# Designing a minibinder for DNA polymerase III chi

The target was the DNA polymerase III chi subunit from Aliidiomarina.

Target sequence: MATATFYLLDDIGDAQLLPFICQQVSHFFRQGQRVLVMAEDQAQAEALDELLWQLPVDAFVPHHLSGEGGQGSPVEISWPQQANAAMRQVVINLATQAPSVAARAQRVVDVVPVETTQRAAARERFKQYRQFGLQPHTAHAELTRN

Starting binder: LSLRRLAEGTYTKEELKSYIERKKKLVKSVIREYREGKIKSFDDAKRVVEKYAKKFDIEVTEEYIETIFRWLRQ

Here is the predicted structure of the unmutated complex.
Amino acid sequence: MATATFYLLDDIGDAQLLPFICQQVSHFFRQGQRVLVMAEDQAQAEALDELLWQLPVDAFVPHHLSGEGGQGSPVEISWPQQANAAMRQVVINLATQAPSVAARAQRVVDVVPVETTQRAAARERFKQYRQFGLQPHTAHAELTRN
Amino acid sequence: LSLRRLAEGTYTKEELKSYIERKKKLVKSVIREYREGKIKSFDDAKRVVEKYAKKFDIEVTEEYIETIFRWLRQ
């Protein structure tokens, strides 16, 4: 059953979003899964690209930004204005709107920010994933180390 | 810079910056060897990864070598 997990950021705070995403990316990479991260915009994609070289500190995850010559890497980081995002088994979404590629993913990861002005968009994405035929549910985000 | 110190956070900003650049060099070197046809088996991948891990002073596990080899063949 294809699922969408909305991680509530209440326990770790919105400032820990990108470290949490690196943890999620590393988790799926270690499982042999190919991952697409849909960032909110290009600036966030570039920040995550740099951070993913830093975290996890005791490993490295090969990755590239959409539009770079990094084909075959297990992780691609894109943003909504980038037309060339490849379909992957796992989609991690940070964008305001649910990405169309999520309709064919086996797993979707999304977040619910602490910031209240962003929660309405998360509720709308939850409805959109259900319309895609995914089974959305919530969990609490936690930062763990190996 | 050891895996223990990385996990404990007992490193300077300069040590972390150097480590990140060495990680990038390791990945680039392994991809280059693959493109040159020098990685056709797991034993090849292990030999190449361990060579560059030693050159760039990076600790790697066999688990990560297996995962990288699987990725290279995709």
């Amino acid at each position: 059953m294809a699922t969408a997990t909305f991680y509530l950021l209440d326990d770790i705070g919105d400032a820990q979003l990108l470290p949490f995403i690196c943890q999620q990316v590393s988790h799926f990479f270690r499982q042999g899964q190919r991952v697409l991260v849909m960032a909110e915009d290009q600036a966030q994609a570039e920040a995550l690209d740099e951070l993913l070289w830093q975290l996890p500190v005791d490993a490295f995850v090969p990755h590239h930004l959409s539009g770079e010559g990094g084909q075959g890497s297990p992780v691609e980081i894109s943003w909504p204005q980038q037309a060339n995002a490849a379909m992957r088994q796992v989609v991690i979404n940070l964008a305001t709107q649910a990405p169309s590629v999520a309709a064919r993913a086996q797993r979707v990861v999304d977040v619910v920010p602490v910031e209240t002005t962003q929660r309405a968009a998360a509720r709308e994405r939850f409805k959109q994933y259900r319309q895609f035929g995914l089974q959305p549910h919530t969990a609490h985000a936690e930062l763990t180390r190996n | 810079l050891s895996l223990r110190r990385l996990a404990e956070g007992t490193y300077t900003k300069e040590e972390l910056k150097s480590y990140i650049e060495r990680k990038k060099k390791l990945v680039k070197s392994v991809i280059r060897e693959y493109r040159e046809g020098k990685i056709k088996s797991f034993d090849d991948a292990k030999r190449v990864v361990e060579k560059y891990a030693k050159k760039f002073d990076i600790e790697v596990t066999e688990e990560y070598i297996e995962t990288i080899f699987r990725w290279l063949r995709q």

All structures and binding changes here were computed from predicted interfaces, not measured.

## Design 1: R35N

Once R35N was adopted, the binder was predicted to bind about as before. Neither arginine nor asparagine at this helix 2 position touched the target steadily, so the starting binder remained the template.

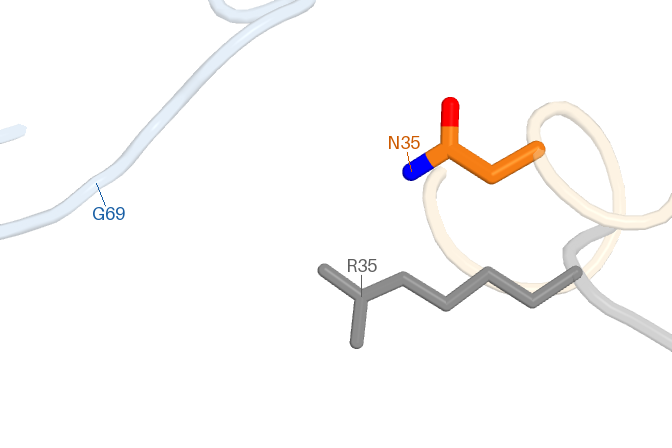
R35N near target G69, with the old side chain gray, the new one orange and the target blue. Each close-up shows one of several predicted models, with close polar atoms joined by dashes; the description keeps to bonds found in a majority of the models.

## Design 2: A7E and K23E

The A7E and K23E variant was predicted to bind less strongly than the template. A7 in helix 1 had only grazed target V57. K23 in helix 2 had hydrogen-bonded to the backbone of target W53 and A59 and rested against W53 and F60. The variant had no reliable pose. Glutamate cannot donate lysine's hydrogen bonds, a likely problem, though either replacement could have contributed.

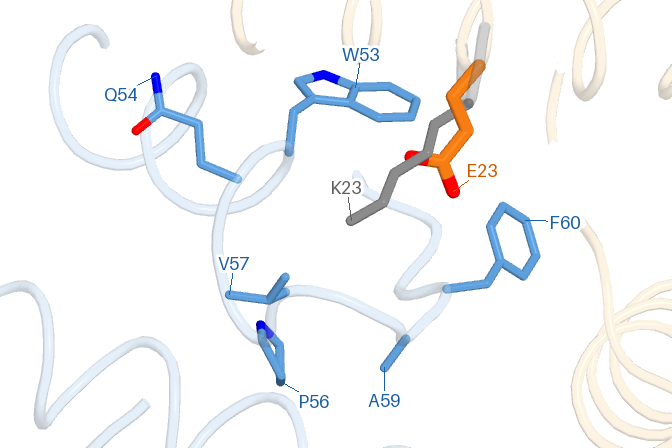
K23E beside target W53, V57, A59 and F60.

## Design 3: L3T

As a result of L3T, predicted affinity hardly moved. L3 in helix 1 had leaned on target D58, whereas the shorter threonine just brushed V57. Binder Y19 also lost its hydrogen bond to the V57 backbone, suggesting that neither contact mattered much.

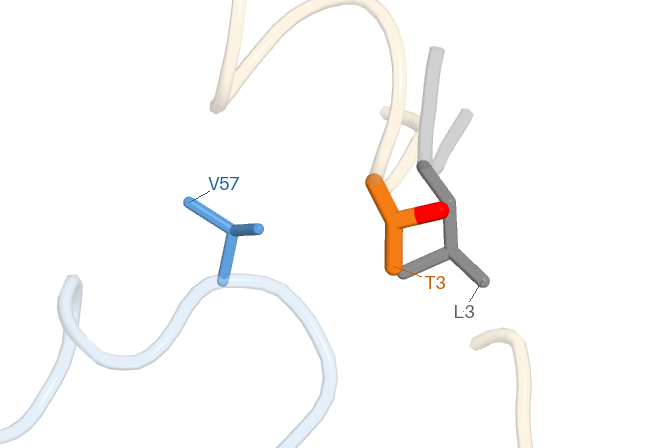
L3T near target V57, with the old binder laid onto the new pose.

## Design 4: W71E

With W71E in place, the binder was expected to bind worse. W71 in helix 4 had covered target P62, G72, S73 and P74 and hydrogen-bonded to the G72 backbone. Glutamate left the pose uncertain, perhaps because a charge is costly to bury against this proline-lined patch.

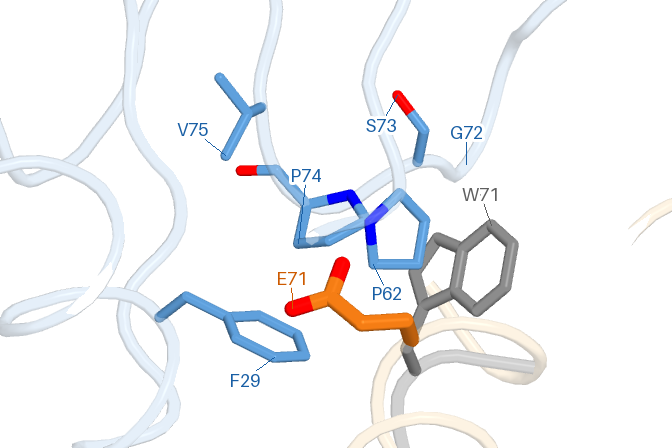
W71E laid onto the earlier pose, near target F29, P62, G72, S73 and P74.

## Design 5: I20F and K23F

Once I20F and K23F were introduced, the modelled binding loosened. Both sat in helix 2, where I20 had nestled against target W53 and Q54 and K23 had bonded to the target backbone. No dependable pose emerged. The rings may have crowded W53, and phenylalanine cannot replace lysine's hydrogen bonds, but the two effects could not be separated.

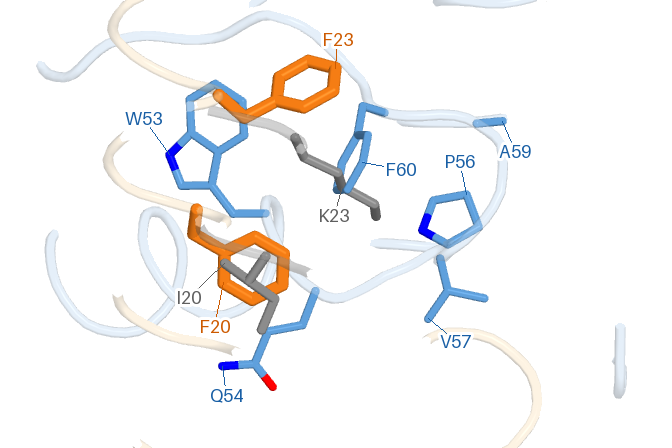
I20F and K23F around target W53, Q54 and F60.

## Design 6: Y19F

For Y19F, predicted binding was about as strong as the template's. Removing the hydroxyl from this helix 2 residue cost its hydrogen bond to the target V57 backbone, leaving a ring that skimmed V57 and F60. Binder Q74 picked up target G32. As in design 3, the hydrogen bond looked dispensable.

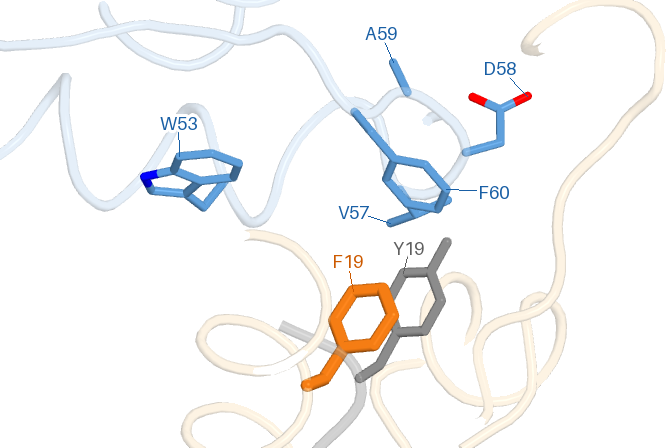
Y19F near target V57 and F60.

## Design 7: A7Y and T67M

A7Y and T67M together brought no clear gain or loss in predicted affinity. Where alanine had grazed target V57, tyrosine lay against V57 and D58 and hydrogen-bonded to D58. In helix 4, methionine extended threonine's contact with target F29 to include R30. The added contacts did not earn the pair a place in the template.

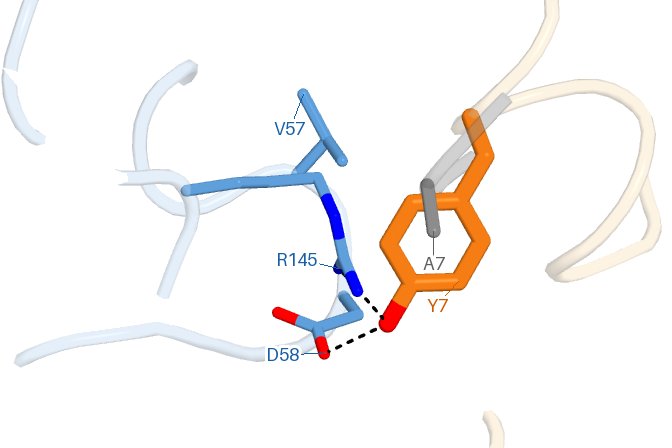
A7Y beside target V57 and D58.

## Design 8: W71S

With W71S in place, the binder was expected to bind far better. Serine gave up tryptophan's contacts with target P62, G72 and S73, kept P74, and met F29 and G32, while its backbone hydrogen-bonded to target R34.

Elsewhere, binder I31 reached P62 and Y19 reached F60. K23 gained a hydrogen bond to the V57 backbone as Y19 lost its own, and L3 left D58. A small, neutral residue probably let helix 4 settle closer, without tryptophan's bulk or glutamate's charge. This design became the template.

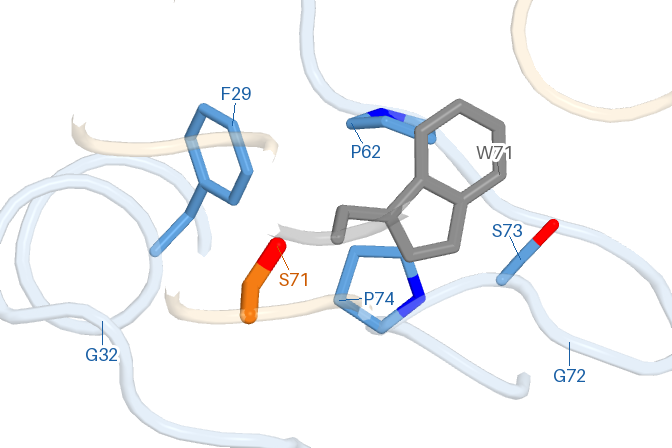
W71S among target F29, G32, P62 and P74.

## Design 9: E8D

Once E8D was adopted, the binder was predicted to hold the target as before. This helix 1 replacement kept the charge and shortened a side chain that had no lasting target contact either way. It was not retained.

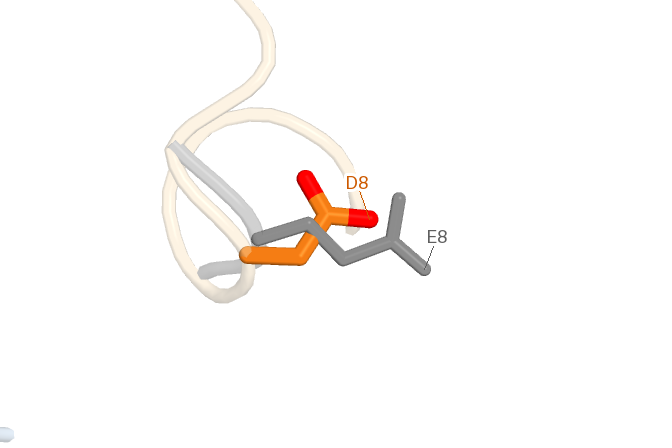
E8D, with no target residue close enough to draw.

## Design 10: Y64N

The Y64N variant was predicted to bind less strongly than the template. Y64 in helix 4 had rested against target F29 and F60 and hydrogen-bonded to the F60 backbone. Asparagine still touched F60, but lost F29 and bonded to the D58 backbone instead.

Binder A7, L16 and I20 gained contacts, while L6 and K23 lost their links to target V57 and Y19 left F60. In this template, the smaller side chain apparently favored a less suitable seating.

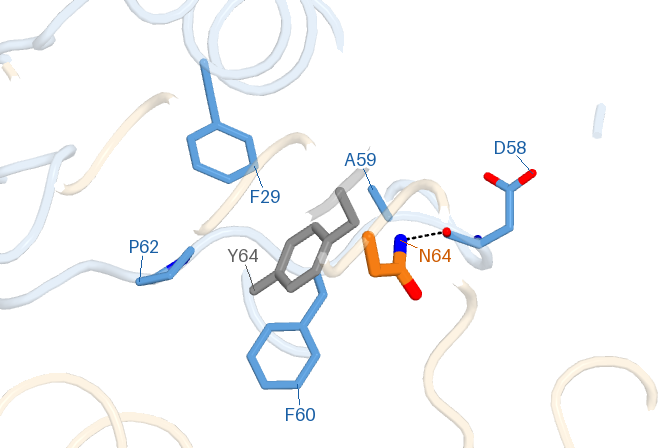
Y64N near target F29, D58 and F60.

## Design 11: T67Y

As a result of T67Y, predicted affinity fell. Threonine and tyrosine both lay against target F29 and R30, so the contacts did not explain the loss. The new ring may have been hard to accommodate a helical turn from binder Y64.

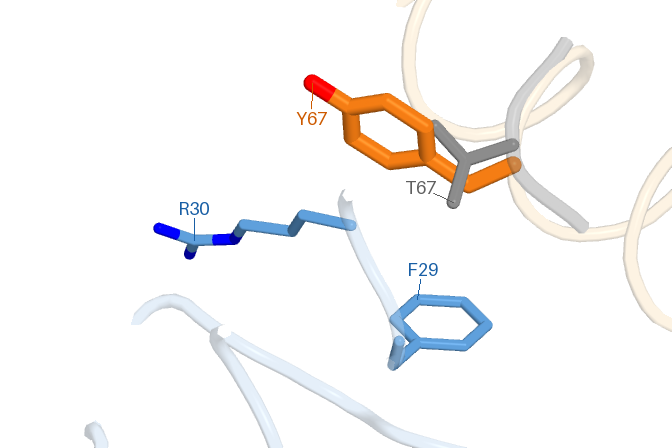
T67Y against target F29 and R30.

## Design 12: K23R and T67Y

With K23R and T67Y in place, the binder was expected to bind worse. Arginine kept lysine's contact with target F60 and its bonds to the W53 and V57 backbone, but missed A59. Y67 again met F29 and R30, while binder Y19 lost F60 and I68 lost P62. Since T67Y alone was already unfavorable, arginine's share was unclear.

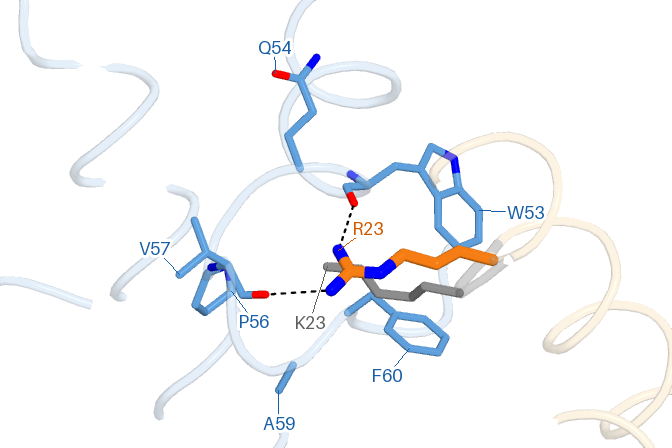
K23R beside target W53, V57, A59 and F60.

## Design 13: A7V

Once A7V was introduced, modelled binding stayed about level. Neither residue engaged the target consistently in this template, so the added nonpolar bulk seemed to have nothing to cover.

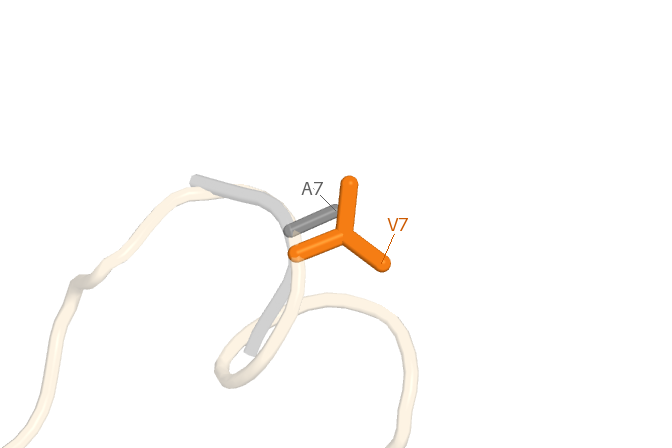
A7V, with no target residue within drawing range.

## Design 14: K23V

For K23V, predicted binding was weaker than the template's. Valine touched target W53 and F60 but lost lysine's hydrogen bonds to the W53, V57 and A59 backbone. Binder V27 also left F60, and I31 shifted from P62 to S73. This single replacement suggested that nonpolar contact could not substitute for a long side chain donating hydrogen bonds to backbone carbonyls.

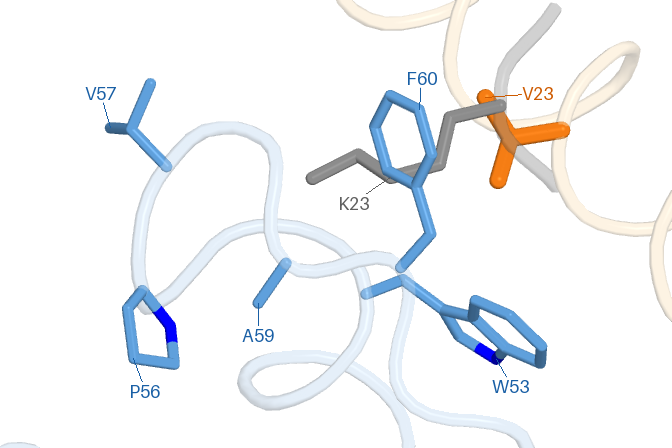
K23V beside target W53, V57, A59 and F60.

## Design 15: V27S and Y64N

V27S and Y64N together produced a gain in predicted affinity. Serine in helix 2 kept valine's contacts with target W53, F60 and P62. Asparagine kept tyrosine's hydrogen bond to the F60 backbone but not its packing against F29 and F60.

Binder L3 regained target D58, and I31 moved from P62 to G70. Meanwhile Y19 left F60, K23 lost its bond to V57, and E21 approached the like-charged target E50.

Y64N alone had been unfavorable, so shrinking both residues may have allowed a fit that shrinking one did not. V27S was never tried alone, and both were carried into the new template.

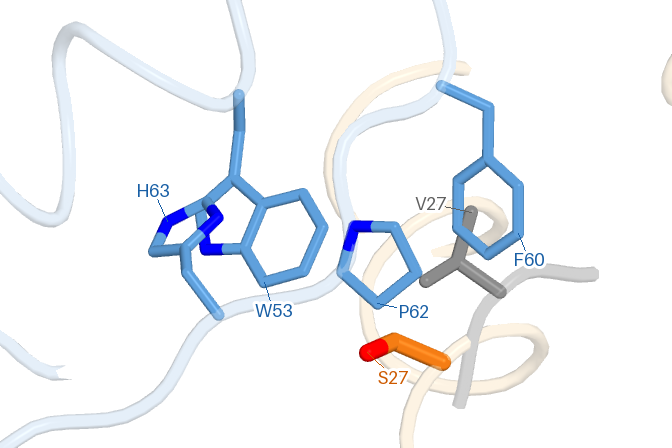
V27S against target W53, F60 and P62.

## Design 16: I31L

With I31L in place, the binder was expected to bind far worse. I31 in helix 2 had touched target G70 and S73. Leucine kept only S73, and binder L6 lost D58. The two side chains differ only in where they branch, so this target loop seemed very sensitive to shape, although the contact changes were modest for so large a drop.

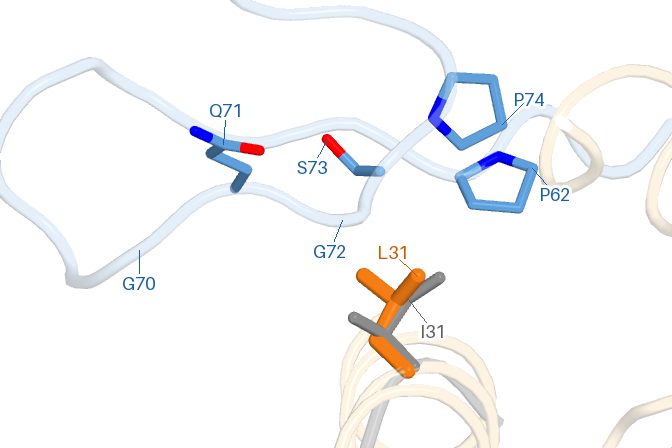
I31L against the target loop containing G70 and S73.

## Design 17: T67Y

Once T67Y was added to the current template, the binder was predicted to bind more tightly. Tyrosine met target F29 and R30, just as threonine had. Binder L16 gained Q54, while L3 and L6 lost their contacts with the V57 and D58 stretch.

The local contacts did not explain the reversal from design 11. The template now carried S27 and N64, and losing the neighboring Y64 ring may have made room for one at 67. The replacement was kept.

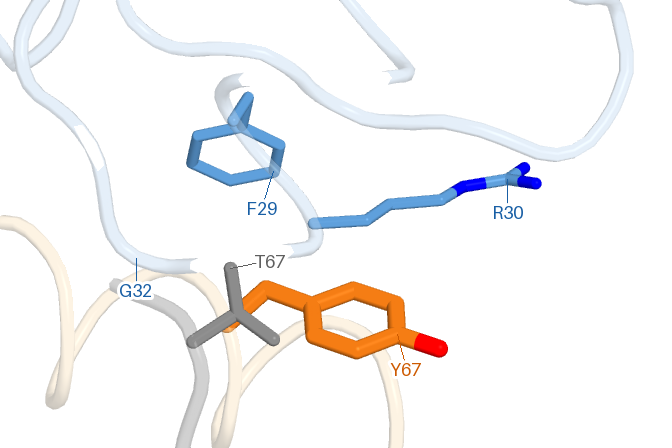
T67Y near target F29, R30 and G32.

## The final design

The best design combined V27S, Y64N, T67Y and W71S. It had a confidently modelled interface and was predicted to bind far better than the starting binder.

Final sequence: LSLRRLAEGTYTKEELKSYIERKKKLSKSVIREYREGKIKSFDDAKRVVEKYAKKFDIEVTEENIEYIFRSLRQ

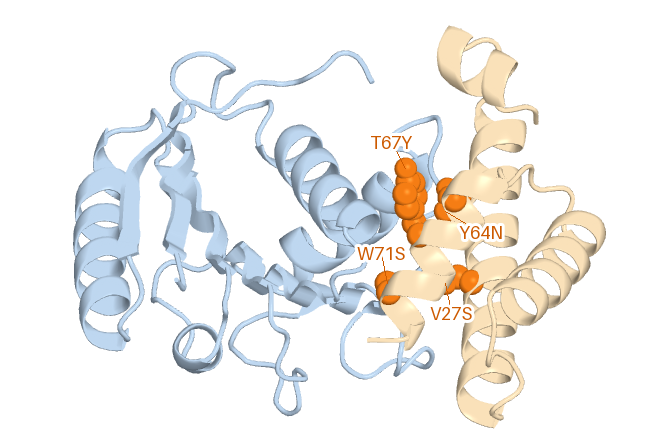
The final complex, with the target pale blue, the binder pale orange and the replaced side chains as orange spheres.

## What this target wants

The predictions favored an interface carried by binder helices 2 and 4. On helix 2, I20, K23, K24, L26 and S27 covered the aromatic patch formed by target W53 and F60. Position 23 did best with lysine, which reached the target backbone, and position 31 strongly preferred isoleucine to leucine against the G70 to S73 loop.

On helix 4, the predictions favored a small, neutral serine at 71, whose backbone bonded to target R34, beside the nonpolar I68 on target F29, F60 and P62. Asparagine at 64 was favored only together with serine at 27, and tyrosine at 67 only after that pair was present.

The choices to avoid were tryptophan or glutamate at 71, leucine at 31, valine at 23, and tyrosines at both 64 and 67. The replacements tried in helix 1 and at 19 and 35 offered no predicted gain. Overall, the predictions rewarded a close fit around the target's aromatic residues and loops more than bigger side chains or extra peripheral contacts.